Scientist: A phenylalanine on a loop-side stretch of strand is the centrepiece of this site on a Bacillus group-specific protein. The target sequence is MNKLGIKLFLEKAKLGANIVICYLEQNESERVSGEIVELDEKSITVKCHLFGTVFSNVEVPFKNIWSHSLEG

The starting nanobody, numbered sequentially, is QVQLQESGGGLVQAGGSLRLSCATSTHLDDSWFVAWFRQAPGKEREFVAVLIFEGGITDYANSVKNRFTISRDNAKNTVYLQMNSLKPEDTAVYYCAAASFNDPRLKSLRHLNWGQGTQVTVSS

Folding the sequences together gives this model.
């Protein structure tokens, strides 16, 4: 995601919103879905459900994101 | 890479007990969890129990609560699933799985370290 995309995203993003993110990790396309639990100017952290009551917090740098579904 | 090996499966009568073991190839620190899943023929793999090492926190699927107990022997790098009051519906292949909460690739079940499974068969 470029600098303008990051700026516009940060103007709309809020903690607690659900999001789907497509990004690159080690030259492979990855996808995460879940609740935004942390934001700063460089990255987003998404709380992903794994199973039962277990969640994992996944930090994704904005520079690695090529698509997202922020609607709320 | 952490290797997991299940053991203790077998044939048991309804109402009986079994203890499954999940041996890990290395010591797992407090950042890890170990969970048990099961898969009956023609069904999806389902969650059974989890032990989160930090704090000794356990959780269970509703279908096994009060019958199954997950525990750990840190000295032997082994996690156990004690299965009591077994029912025919508990018949499945049981898998242990593990990961560290510090693993940045921990995003879905496919990213866990999986064992090969052990068969549990409960007869009427």
């Amino acid at each position: 995601m470029n600098k303008l995309g990051i700026k516009l995203f940060l103007e709309k993003a809020k903690l607690g919103a659900n999001i789907v993110i497509c990004y690159l990790e080690q030259n492979e396309s990855e996808r995460v879905s879940g609740e935004i639990v942390e934001l700063d100017e460089k990255s987003i952290t998404v709380k992903c459900h794994l199973f039962g009551t277990v969640f994992s917090n996944v930090e994704v740098p904005f520079k690695n994101i090529w698509s997202h579904s922020l609607e709320g | 890479q952490v290797q997991l090996q299940e053991s203790g499966g077998g044939l048991v009568q309804a109402g009986g007990s079994l203890r499954l073991s999940c041996a890990t190839s290395t010591h797992l620190d407090d950042s890890w969890f170990v969970a048990w899943f099961r898969q009956a023929p023609g069904k999806e793999r389902e969650f059974v129990a989890v032990l989160i090492f930090e704090g000794g926190i356990t959780d269970y699927a509703n279908s096994v609560k009060n019958r199954f107990t997950i525990s750990r022997d840190n000295a032997k790098n082994t996690v156990y699933l004690q299965m009591n009051s077994l029912k025919p519906e508990d018949t499945a292949v049981y898998y242990c799985a593990a990961a560290s909460f510090n693993d940045p690739r921990l995003k879905s079940l496919r990213h866990l370290n999986w064992g090969q499974g052990t068969q549990v068969t409960v007869s009427s």

What holds them together?

Colleague: The target's Phe51 nestles among binder residues Phe33, Ala35, Phe37, Phe47, Val50 and Leu109, while CDR3 reaches across the neighbouring strands to the target's Glu25 and Glu30. All structures and binding outcomes here are computed, with no experiment behind them.

Scientist: In the binder, Ile52 grazes the target's Val54 and Arg105 has no stable contact. How does I52S+R105N look for binding?

Colleague: Unremarkable, with predicted binding about unchanged. Neither new residue engages the target, and little seems to be given up. The start remains the running best.

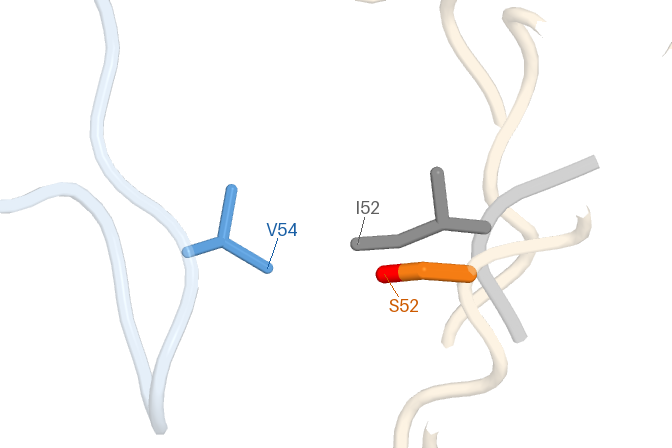
I52S beside the target's Val54, with old side chains gray, new ones orange and target residues blue. Dashes in these pictures mark polar contacts in a single prediction; the text counts only contacts that most of the models share.

Scientist: I52F+L109F changes that same isoleucine and the leucine resting against Phe51. Before I order it, does it hurt binding?

Colleague: Yes, predicted binding suffers. No reliable pose emerges, so crowding by the larger rings is only a guess.

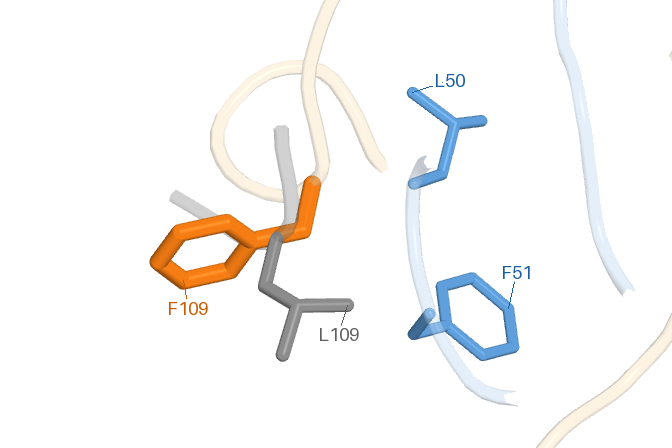
L109F with the target's Leu50 and Phe51.

Scientist: Ala35 touches Phe51, while Leu106 lies against the target's Leu50 and Ser56 and makes a backbone hydrogen bond with the latter. Is A35T+L106V a poorer binder than the running best?

Colleague: Yes, it is predicted to be poorer, with no dependable placement. Both new side chains branch close to the backbone, which may fit badly.

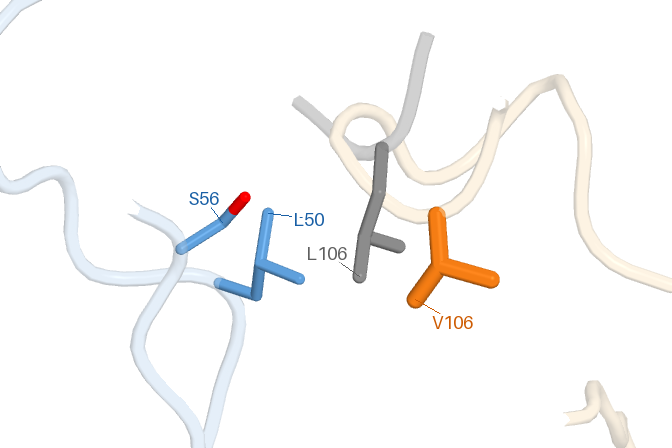
L106V with the target's Leu50 and Ser56.

Scientist: Val50 contacts the target's Phe51 and Val54, and Leu109 also meets Phe51. How does V50L+L109Y look?

Colleague: Poor; predicted binding deteriorates and the pose is uncertain. Both changes add bulk around Phe51, where room may be limited.

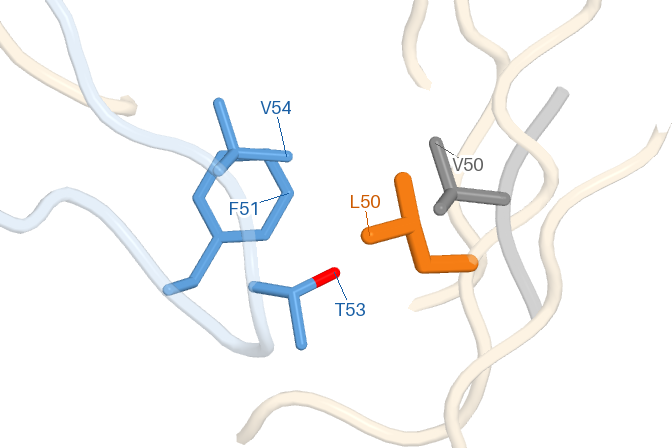
V50L with the target's Phe51, Thr53 and Val54.

Scientist: Does I52W+L106V hurt, replacing the light touch on Val54 and the leucine against Leu50 and Ser56?

Colleague: Yes, binding is expected to suffer, again without a trustworthy pose. Valine may be too short at 106, but tryptophan could also be responsible.

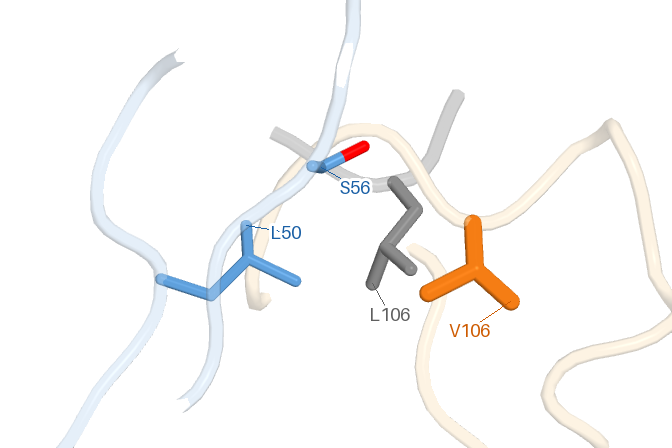
L106V beside the target's Leu50 and Ser56.

Scientist: Phe101 rests on Val54, Leu109 rests on Phe51, and Leu112 just brushes Phe51. Is F101M+L109E+L112V a poorer binder?

Colleague: Yes, in the prediction, and its position on the target is unresolved. A charge beside Phe51 could be costly, though the three changes can't be separated.

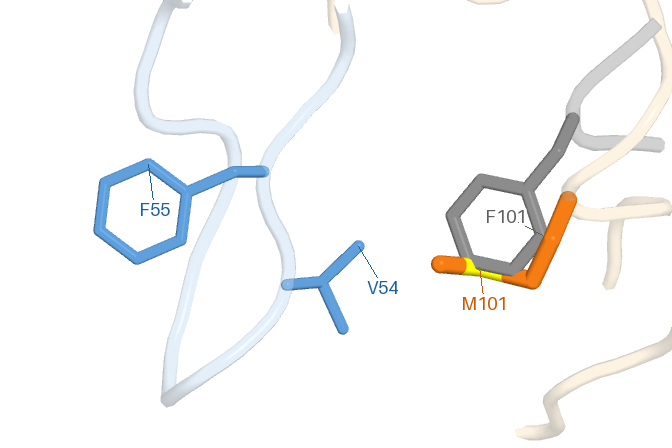
F101M with the target's Val54 and Phe55.

Scientist: Asp59 hydrogen-bonds to the target's Thr53, including its backbone. How does D59Y+L109W look, which also replaces the leucine against Phe51?

Colleague: Poor; modelled binding falls, with no convincing pose. Losing the carboxylate and crowding Phe51 are both plausible causes.

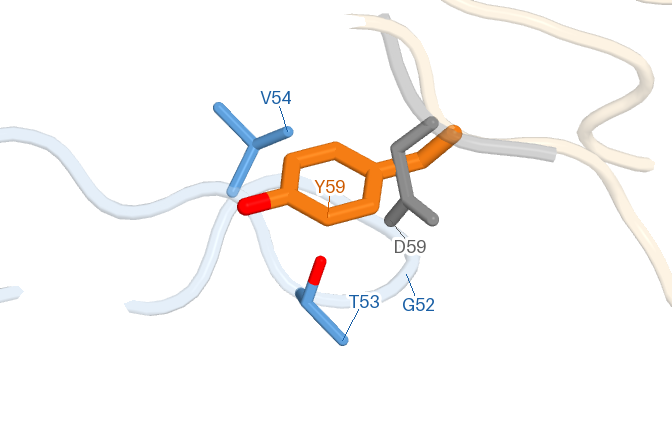
D59Y with the target's Gly52, Thr53 and Val54.

Scientist: L106R+L112F replaces the leucine on Leu50 and Ser56 and the one brushing Phe51. Does it hurt?

Colleague: Yes, predicted binding weakens, and no pose is reliable. Arginine may suit the greasy Leu50 surface badly, or the new ring may intrude.

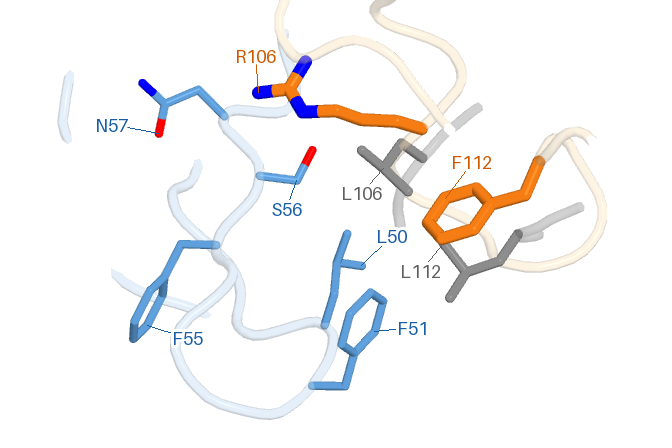
L106R+L112F near the target's Leu50, Phe51 and Ser56.

Scientist: Lys107 forms a salt bridge with Glu25 and lies against the target's Val58, while Leu109 touches Phe51. Is K107H+L109A a poorer binder?

Colleague: No, it is a better predicted binder and becomes the running best. His107 hydrogen-bonds to the target's Tyr23 and Glu30 and lies against Glu30 and Val32. The binder's Arg105 takes over the Glu25 salt bridge, and its His111 bonds to Glu30. Ala109 loses Phe51, so the wider polar network probably outweighs that loss.

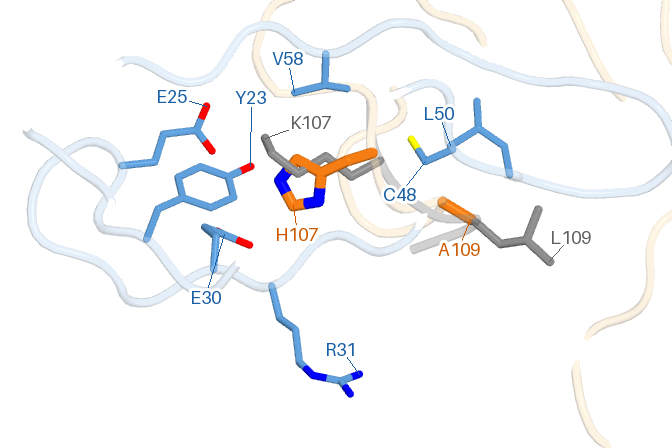
K107H+L109A with target residues including Tyr23, Glu25, Glu30 and Leu50.

Scientist: Neither Asp103 nor Ala109 holds a steady contact. How does D103N+A109L look?

Colleague: Promising: predicted binding improves, and we keep both changes. Leu109 regains Phe51, and Asn103 grazes the target's Asn57. The binder's Phe33 reaches Leu50, and its Pro104 pairs backbone to backbone with the target's Glu59. The added packing and pairing may compensate for lost hydrogen bonds from both histidines to Glu30 and from Asp59 to the Thr53 backbone.

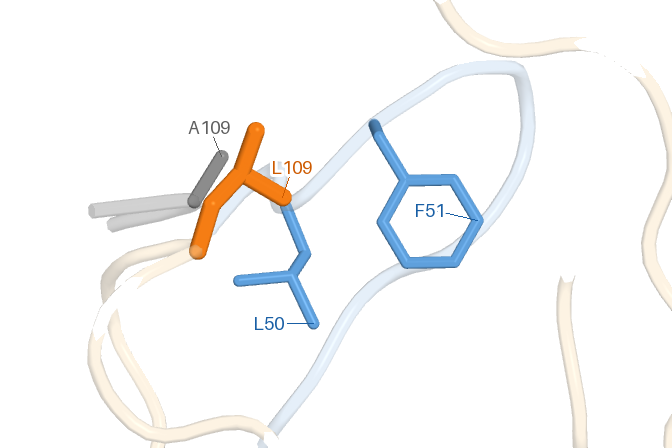
A109L with the target's Leu50 and Phe51.

Scientist: Pro104 has that backbone bond, Ser108 skims Leu50, and Arg110 forms a salt bridge with Glu30. Before I order P104K+S108P+R110Y, does it hurt?

Colleague: Yes, predicted binding suffers. Lys104 keeps the backbone bond and Pro108 settles against Leu50 and Ser56, but Tyr110 only grazes the target's Arg31. The salt bridges from positions 110 and 105 both disappear, which likely matters on this acidic patch.

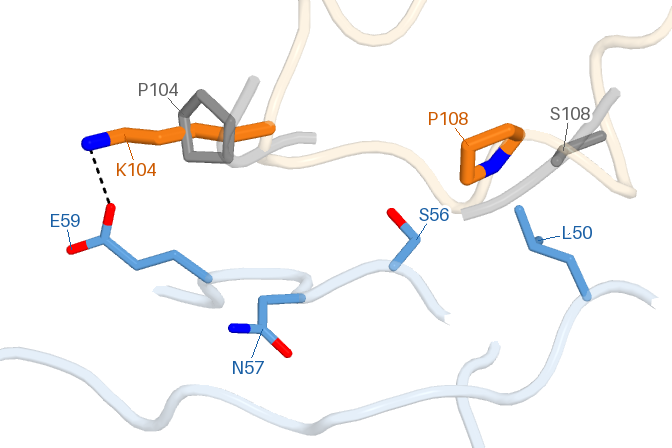
P104K+S108P with the target's Leu50, Ser56, Asn57 and Glu59.

Scientist: Phe101 leans on Val54, and Asn102 has no lasting contact. Is F101L+N102D a poorer binder?

Colleague: No, it is predicted to bind better, making it the running best. Leu101 lightly touches the target's Val54, Phe55 and Ser56, and Asp102 makes no steady contact. These contacts don't explain the gain.

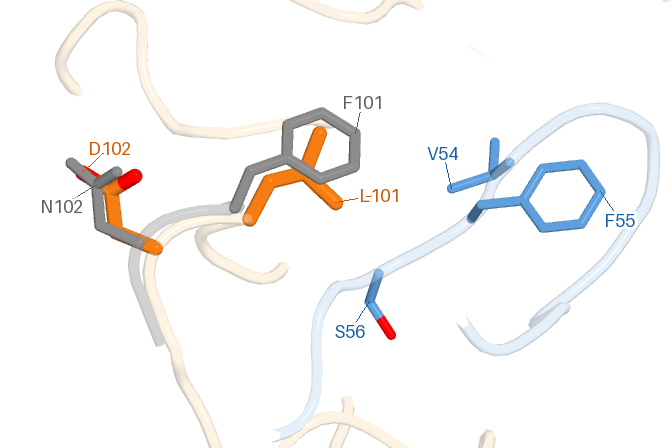
F101L+N102D with the target's Val54, Phe55 and Ser56.

Scientist: Val50 touches Phe51 and Val54, and Arg105 lies against Glu25 in a salt bridge. How does V50L+R105S look?

Colleague: Poor; computed binding deteriorates. Leu50 in the binder keeps the valine's partners, while Ser105 offers Glu25 only a hydrogen bond. The lost charge pair may matter now that the arginine is engaged, though extra bulk at 50 could contribute.

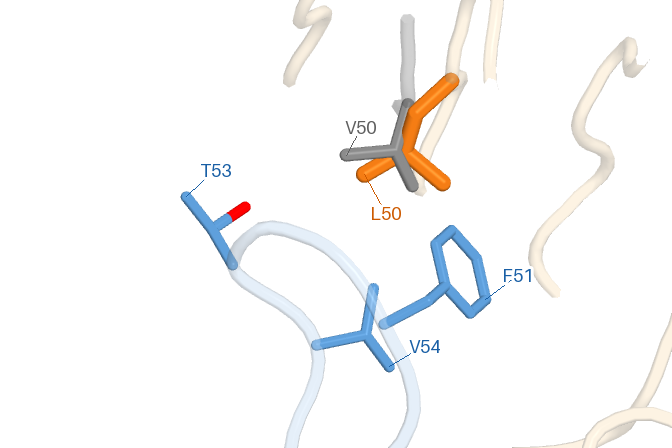
V50L beside the target's Phe51, Thr53 and Val54.

Scientist: Does R105S+L106Y hurt, replacing the arginine paired with Glu25 and the leucine on Leu50 and Ser56?

Colleague: Yes, predicted binding suffers badly. Ser105 loses Glu25 altogether. Tyr106 still meets Leu50 and Ser56 and bonds to the Phe55 backbone, but the backbone bonds to Ser56 and Glu59 go. The ring may be displacing CDR3.

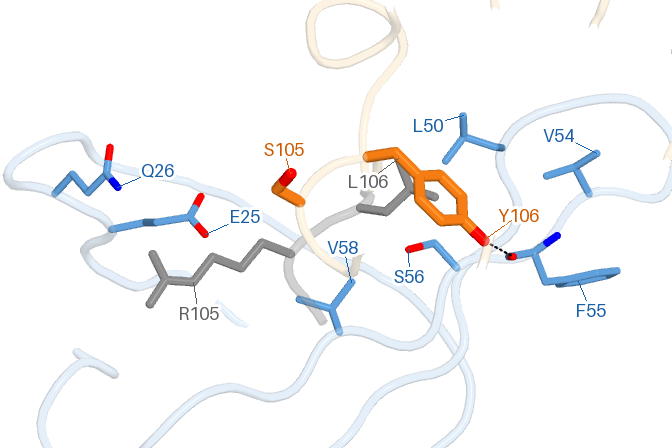
R105S+L106Y with target residues including Glu25, Leu50, Phe55 and Ser56.

Scientist: Asp59 touches and hydrogen-bonds to Thr53, while Asn103 brushes Asn57. Is D59W+N103Q a poorer binder?

Colleague: Yes, far poorer in the prediction. Trp59 covers the target's Gly52 and Thr53 without the hydrogen bond, and Gln103 has no steady partner. Pro104's backbone bond and Phe33's contact with Leu50 also vanish. Packing apparently can't replace these interactions.

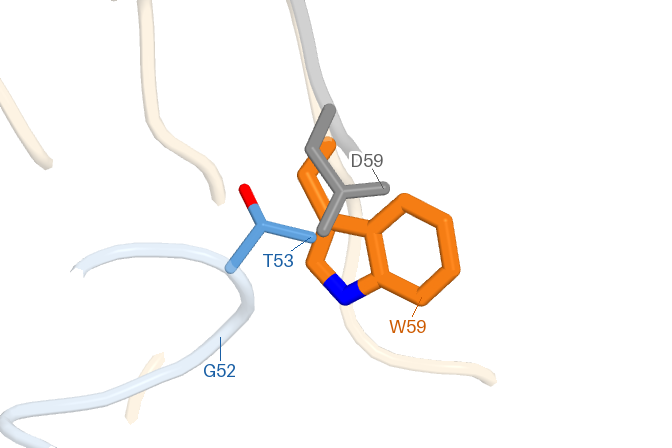
D59W with the target's Gly52 and Thr53.

Scientist: How does A35G+D59F look, changing the alanine against Phe51 and the aspartate bonded to Thr53?

Colleague: Very poor; predicted binding drops sharply. Gly35 loses Phe51, and Phe59 lies against Gly52 and Thr53 with no hydrogen bond. Every design with an aromatic at 59 fares worse, suggesting a need for the polar contact, although each carries another change.

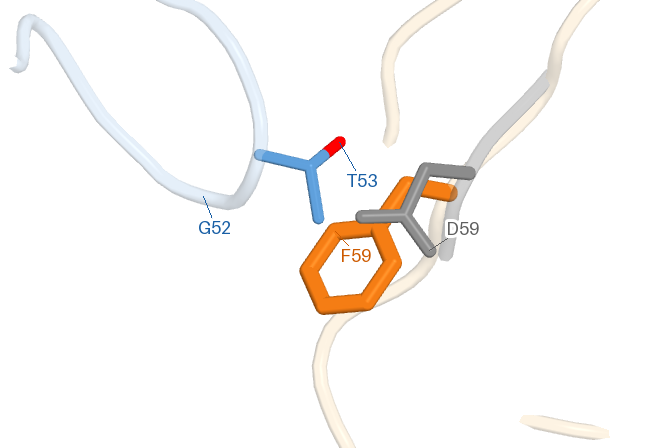
D59F with the target's Gly52 and Thr53.

Scientist: The binder's Trp32, Ser100 and His111 all lack steady target contacts. Does W32Y+S100N+H111K hurt?

Colleague: No, it is predicted to help, and all three changes stay. Lys111 forms a salt bridge with Glu25, while Tyr32 and Asn100 make no stable contact. Asp59 regains the Thr53 backbone, and His107 leaves Tyr23 and Val32. The new charge pair is a plausible cause, though it isn't isolated.

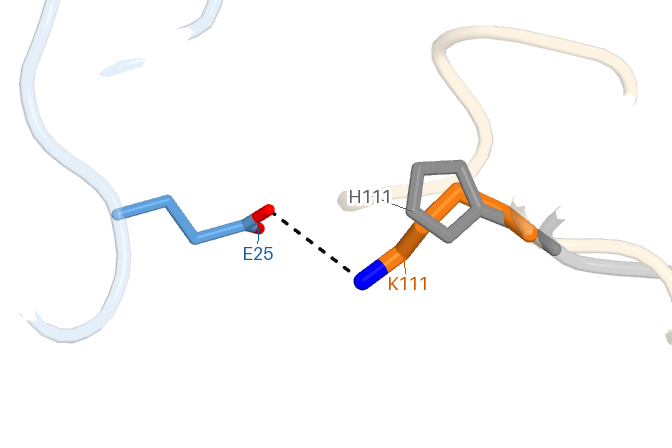
H111K with the target's Glu25.

Scientist: Which design is best overall?

Colleague: That one, carrying W32Y+S100N+F101L+N102D+D103N+K107H+H111K. Its modelled interface is confident, and it is predicted to bind far better than the start. Its sequence is QVQLQESGGGLVQAGGSLRLSCATSTHLDDSYFVAWFRQAPGKEREFVAVLIFEGGITDYANSVKNRFTISRDNAKNTVYLQMNSLKPEDTAVYYCAAANLDNPRLHSLRKLNWGQGTQVTVSS

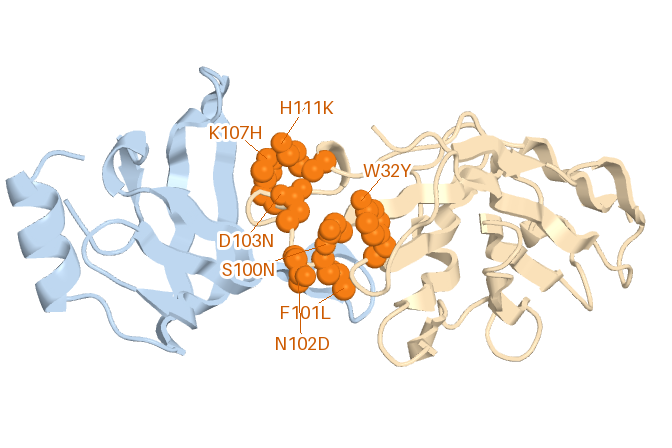
The final complex, with the target pale blue, the binder pale orange and side chains differing from the start as orange spheres.

Scientist: So what does this target want from a binder?

Colleague: The predictions favor a close hydrophobic cradle for the target's Phe51, built from the binder's Phe33, Ala35, Phe37, Phe47, Val50 and Leu109. They favor Asp59 hydrogen-bonding to Thr53, Leu106 against Leu50 and Ser56, and CDR3 backbone bonds to Ser56 and Glu59. The acidic Glu25 and Glu30 suit basic and hydrogen-bonding side chains, here Arg105, His107, Arg110 and Lys111.

They disfavor aromatics at binder positions 52, 59 and 109, a charge at 109, extra bulk at 50, replacing Ala35 or Leu106, and removing an arginine engaged with those glutamates. Since the changes always come in combination, each single-position preference remains an inference.